User: The target is glucosamine 6-phosphate N-acetyltransferase from Trypanosoma brucei brucei.

Target sequence: MTDIVDLELRVLEESDLSSHLELLGHLTEAPPLSGVELANIADMRRRAGIVTKVFCHQPTGRIVGSASLMIQPKFTRGGRAVGHIEDVVVDPSYRGAGLGKALIMDLCEISRSKGCYKVILDSSEKSLPFYEKLGFRAHERQMRLDL

Starting minibinder: MERVEERLDDEEYLIQLGRRANRSQFRRLSPEQKEAVLEKIREIAKGKDEQEVIIELVIYRARLRDR

Predicted starting complex, target first:
Amino acid sequence: MTDIVDLELRVLEESDLSSHLELLGHLTEAPPLSGVELANIADMRRRAGIVTKVFCHQPTGRIVGSASLMIQPKFTRGGRAVGHIEDVVVDPSYRGAGLGKALIMDLCEISRSKGCYKVILDSSEKSLPFYEKLGFRAHERQMRLDL
Amino acid sequence: MERVEERLDDEEYLIQLGRRANRSQFRRLSPEQKEAVLEKIREIAKGKDEQEVIIELVIYRARLRDR
């Protein structure tokens, strides 16, 4: 049973960017980026209001879990917002330890505190049971155009 | 039975849960601060197993750090 005693849940920091990119490689294509490229992307994400929460293994500084949230202001529903979760990933060696659950629960709490009336994300078929246990339900279909 | 609420009178057990959520931080807490963590566990324990309580403690402590 994987132990989480040495992990810290916190906001992604600039010193984490290299380790964070390595972790993202378990989710999708994440080829290497220079330190300058990483810093520029982090700055663009910060200006866009994207919040990224991570689990940091304190003894080594490795990032072993991550998820991102964007809060979209809207005109509808009395001006309440929508939370969008993306890039949910957990290091395979920590699977089953509850990191994904903690990340999602934390981002949902942040969304609630910021006036969101819903949180949405895209789930693979394999991940549906995970999100359903957290209270999500399948609702609409994603439409994708590759460019 | 893995329900935390069935063991709320076991202070040593509650202390162990606090350590498992963040060992280094918990070690540095004053006795008064450790008691605050135990009270938080008692508040959130209803209907939850150990993992659920530990996860909520992790989130709770992350929120305090961010304030």

Reply: All structures and outcomes here are computed predictions, with no experimental confirmation.

User: What does the binder edit R23V do?

Reply: This candidate is expected to be a weaker binder than the start, which remains the parent. Helix 2 loses a positive charge, but neither design is placed reliably on the target, so contacts cannot explain the result.

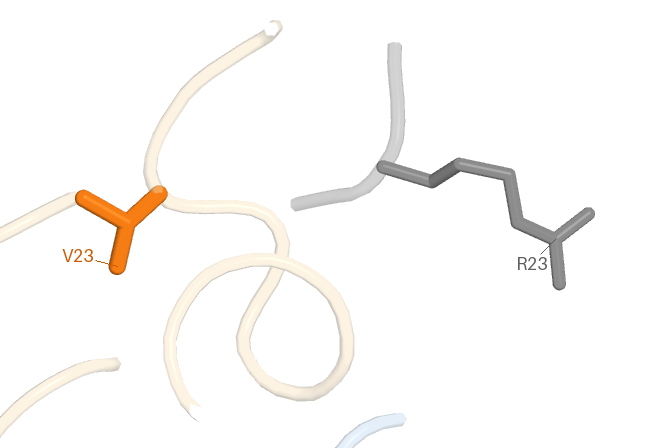
R23V, with the old binder overlaid on the new pose, shows the old side chain in gray and the new in orange, with no target residue (otherwise blue) near enough to draw. The close-ups each come from a single predicted structure, whose polar contacts are dashed; only those that persist from model to model count as bonds in the text.

User: What about E39R/V58A?

Reply: Weaker binding is predicted, so both edits are dropped. They reverse a charge in helix 3 and shrink a nonpolar side chain in helix 4, and the binding mode stays uncertain.

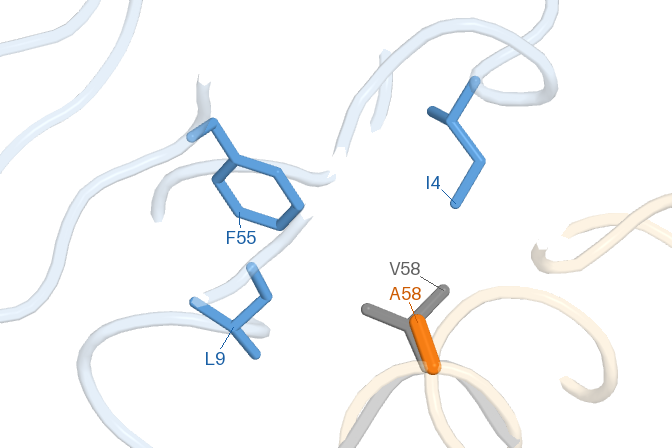
V58A is shown with target I4, L9 and F55.

User: And I55L/E56F?

Reply: It is also expected to be a weaker binder than the parent. Reshaping one hydrophobic residue and replacing an acid with an aromatic ring, both in helix 4, yields no dependable pose to interpret.

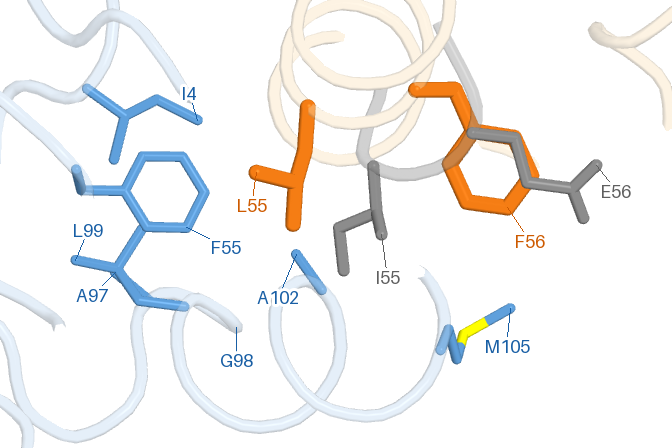
I55L/E56F appears with target residues including I4, F55, L99 and A102.

User: How does R19T/I59H fare?

Reply: The prediction is a weaker binder, leaving the parent unchanged. Helix 1 loses a charge and helix 4 becomes more polar, with no trustworthy contacts before or after.

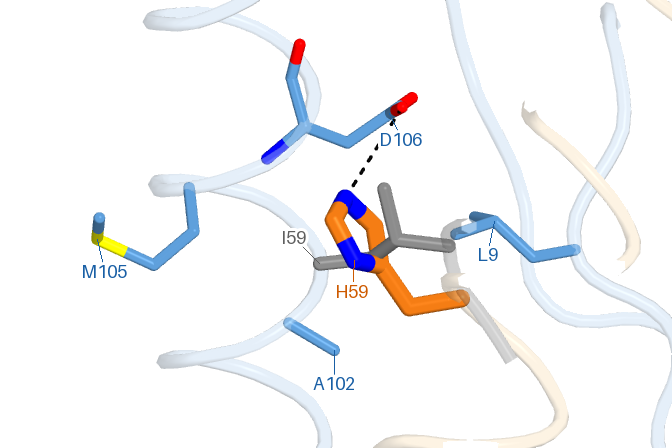
I59H is drawn with target L9, A102, M105 and D106.

User: What happens with R61Y?

Reply: This candidate is expected to be a far stronger binder and becomes the parent. The binder now adopts a credible pose, yet Y61 in helix 4 makes no consistent contact with the target. The benefit may be indirect, perhaps through the binder's own packing or the removal of a positive charge, but the contacts do not settle it.

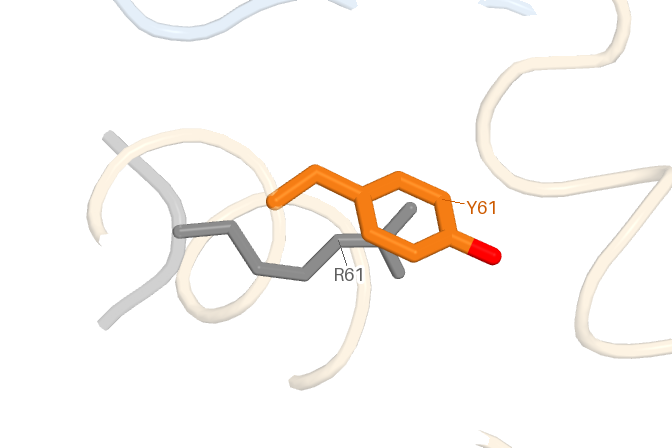
R61Y is shown with no target residue near enough to draw.

User: What about N22A/V37M/Q51S/I54Q?

Reply: A far weaker binder is expected, so the parent stays. In the parent, loop residue N22 hydrogen-bonds to target Q58 and the backbone of target L7, while Q51 and I54 rest against target I4. V37 in helix 3 has no lasting target contact. The candidate has no reliable pose, plausibly because alanine cannot form side-chain hydrogen bonds and S51 and Q54 cover I4 poorly, though no edit is isolated.

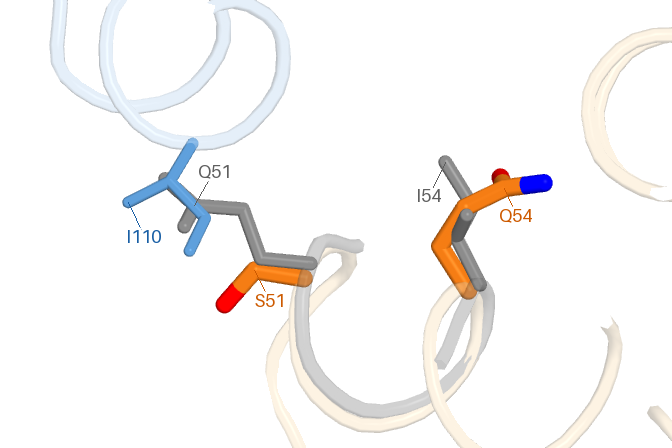
Q51S/I54Q is shown with target I110, with the old binder overlaid on the new pose.

User: And R19G/I55D/V58R/A62F?

Reply: Predicted binding is far weaker, and the set is discarded. The parent's R19 only grazes target D6, but I55 meets target I4 and L99, V58 meets target L7, E8 and F55, and A62 meets target L9. Putting two charges and a bulky ring against this mostly hydrophobic surface may be why the pose becomes uncertain.

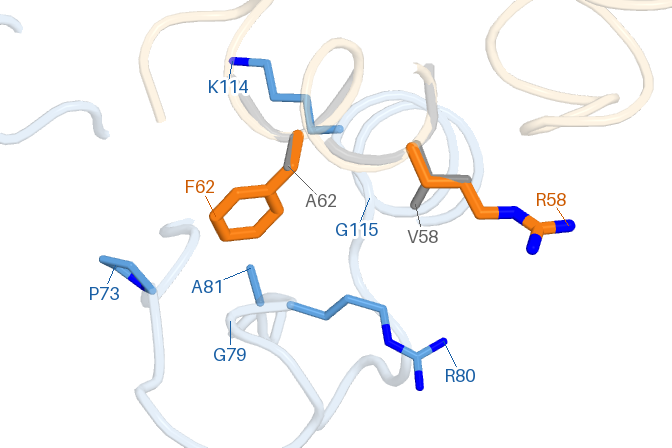
V58R/A62F appears with target residues including P73, R80 and K114, with the old binder overlaid on the new pose.

User: How does R20I/N22Y/I55L/A62F compare?

Reply: It is expected to be a far weaker binder and is not kept. The parent's R20 in helix 1 lies against target V5 and shares a backbone hydrogen bond with target D6. The edits alter this residue, the hydrogen-bonding N22 and two helix 4 packing residues at once. With no clear pose left, the cause cannot be singled out.

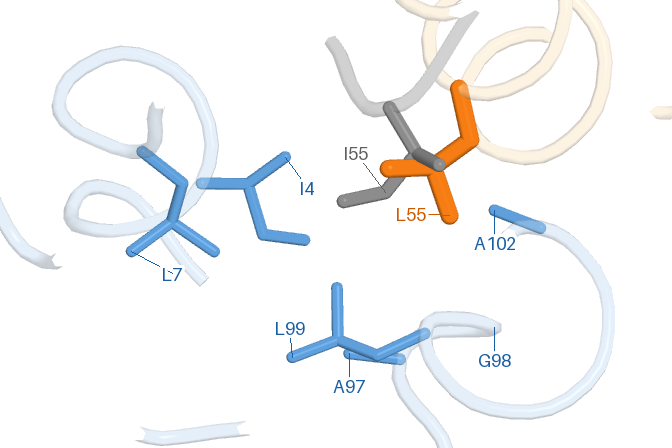
I55L is drawn with target residues including I4, L7, L99 and A102.

User: What does I54W/I55V do?

Reply: A stronger binder is expected, and this becomes the parent. Where I54 touched only target I4, W54 also reaches F55, G98 and L99. Position 55 moves from target I4 and L99 to G98, K101, A102 and M105. The broad indole may cover the nonpolar patch better, although the edits are not separated.

The pose shifts too. Binder R20 and A21 lose their backbone hydrogen bonds to the target's D6 and L7 segment, while N22 and S24 gain hydrogen bonds to target E8 and Q58, respectively.

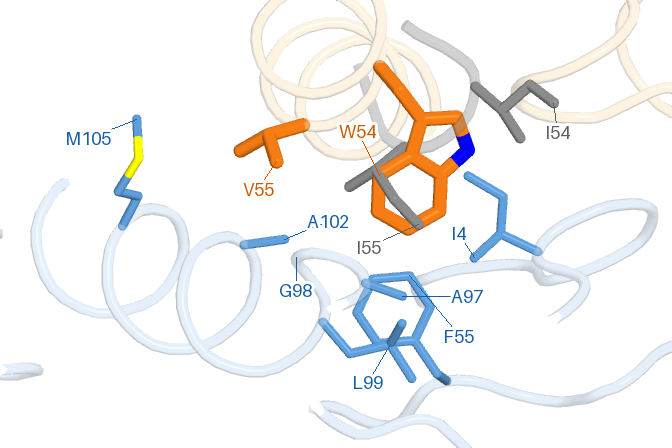
I54W/I55V is shown with target residues including I4, F55, L99 and M105.

User: And I59V?

Reply: Binding is expected to be about the same, so the parent is retained. The shorter helix 4 side chain keeps target A102 and D106 but loses M105. Elsewhere, binder N22 loses its bond to target Q58, and binder D66 approaches the like-charged target D106, apparently at little net cost.

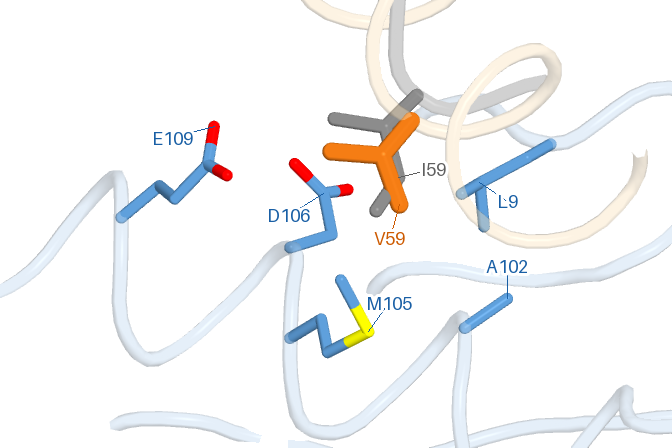
I59V appears with target L9, A102, M105, D106 and E109.

User: What about S24R/V58A/I59V/A62G?

Reply: This is expected to be a comparable binder and does not replace the parent. R24 in helix 2 leans on target Q58 instead of hydrogen-bonding to it. In a shifted pose, A58 meets target L7 rather than L9 and F55, V59 moves to target L9, and G62 only brushes L9. The backbone bonds from R20 and A21 return, perhaps offsetting the reduced packing.

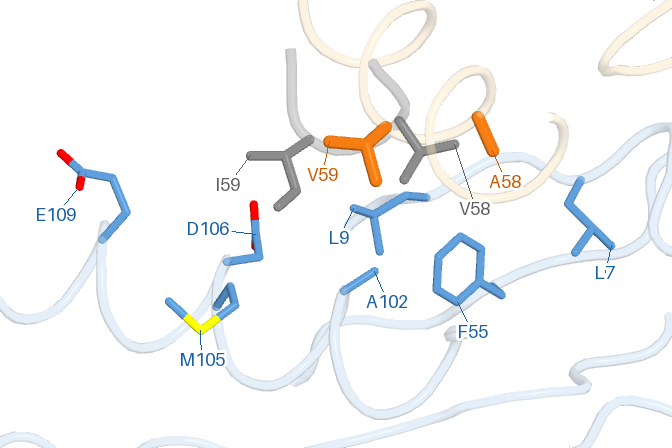
V58A/I59V is drawn with target residues including L7, L9, F55 and A102.

User: How does W54V/A62I fare?

Reply: The expectation is a far weaker binder, so neither edit is kept. The parent's W54 spans the patch around target I4 and F55, and A62 sits against target L9, whereas the candidate cannot be placed with confidence. Valine may reach too little of the target, isoleucine may crowd L9, or both.

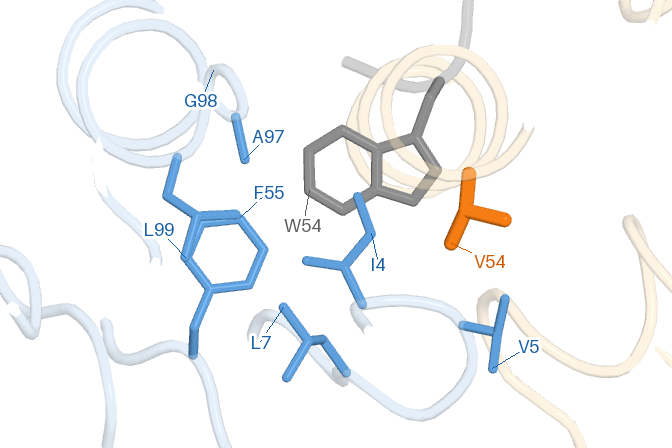
W54V is shown with target residues including I4, F55, G98 and L99.

User: What happens with S24R/Q51K/W54R/V58A?

Reply: It is expected to be a slightly stronger binder and becomes the parent. R54 trades tryptophan's broad packing for a salt bridge with target D3, a hydrogen bond to the backbone of I4, and contact with I4 and V5. Arginine may suit this loop by pairing a charged tip with a nonpolar stem, though the gain belongs to the whole set.

K51 touches target I4 and A97 but lacks glutamine's bond to the G96 backbone. R24 rests on target Q58, and A58 keeps target F55 while losing L9. The pose shifts, restoring the backbone bonds from R20 and A21.

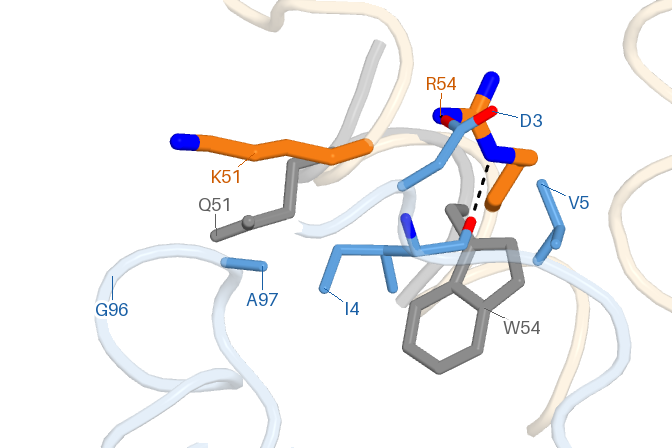
Q51K/W54R appears with target D3, I4, V5, G96 and A97, with the old binder overlaid on the new pose.

User: And V55F/R65Y?

Reply: Far weaker binding is predicted, and the parent stands. Its V55 nestles against target A97 and L99, while R65 in helix 4 forms a salt bridge with target E8 and a hydrogen bond to the backbone of target L9. Tyrosine cannot supply that charge and phenylalanine may be too large, so either could explain the loss of a defined pose.

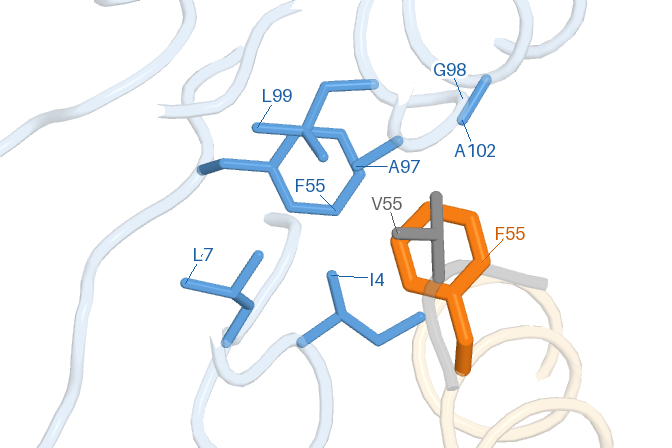
V55F is drawn with target residues including I4, A97, L99 and A102.

User: Which design is best overall, and what does this target want?

Reply: The best carries S24R/Q51K/I54R/I55V/V58A/R61Y. It is expected to be a far stronger binder than the start, with moderate confidence in its interface.

Final sequence: MERVEERLDDEEYLIQLGRRANRRQFRRLSPEQKEAVLEKIREIAKGKDEKEVRVELAIYYARLRDR

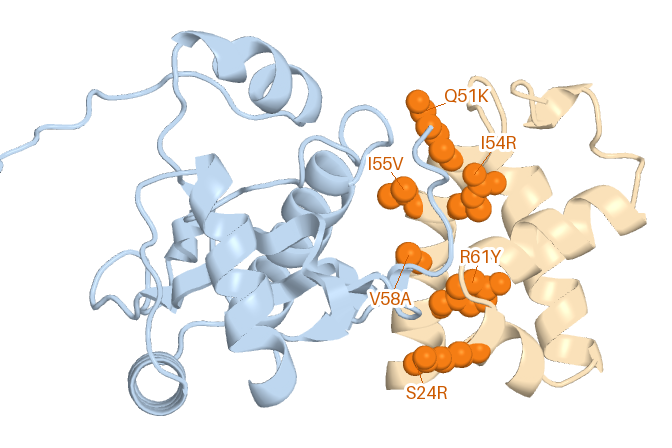
The final complex shows the target in pale blue and the binder in pale orange, with side chains that differ from the start as orange spheres.

The predictions favor two contact regions. In one, binder R20 and A21 pair backbones with the target's D6 and L7 segment, N22 hydrogen-bonds to target Q58, and R20 and R23 form salt bridges with target D3 and D6. In the other, helix 4 sets small or medium nonpolar side chains at 55, 58 and 59 against target L99, F55 and A102, flanked by R54 and R65 at target D3 and E8. Position 54 also accommodates tryptophan, and tyrosine at 61 is the only edit shown to help by itself.

The predictions disfavor sets that put charges at 55 and 58, add bulk at 55 or 62, or replace N22 or R65, although each of these warnings rests on combined edits.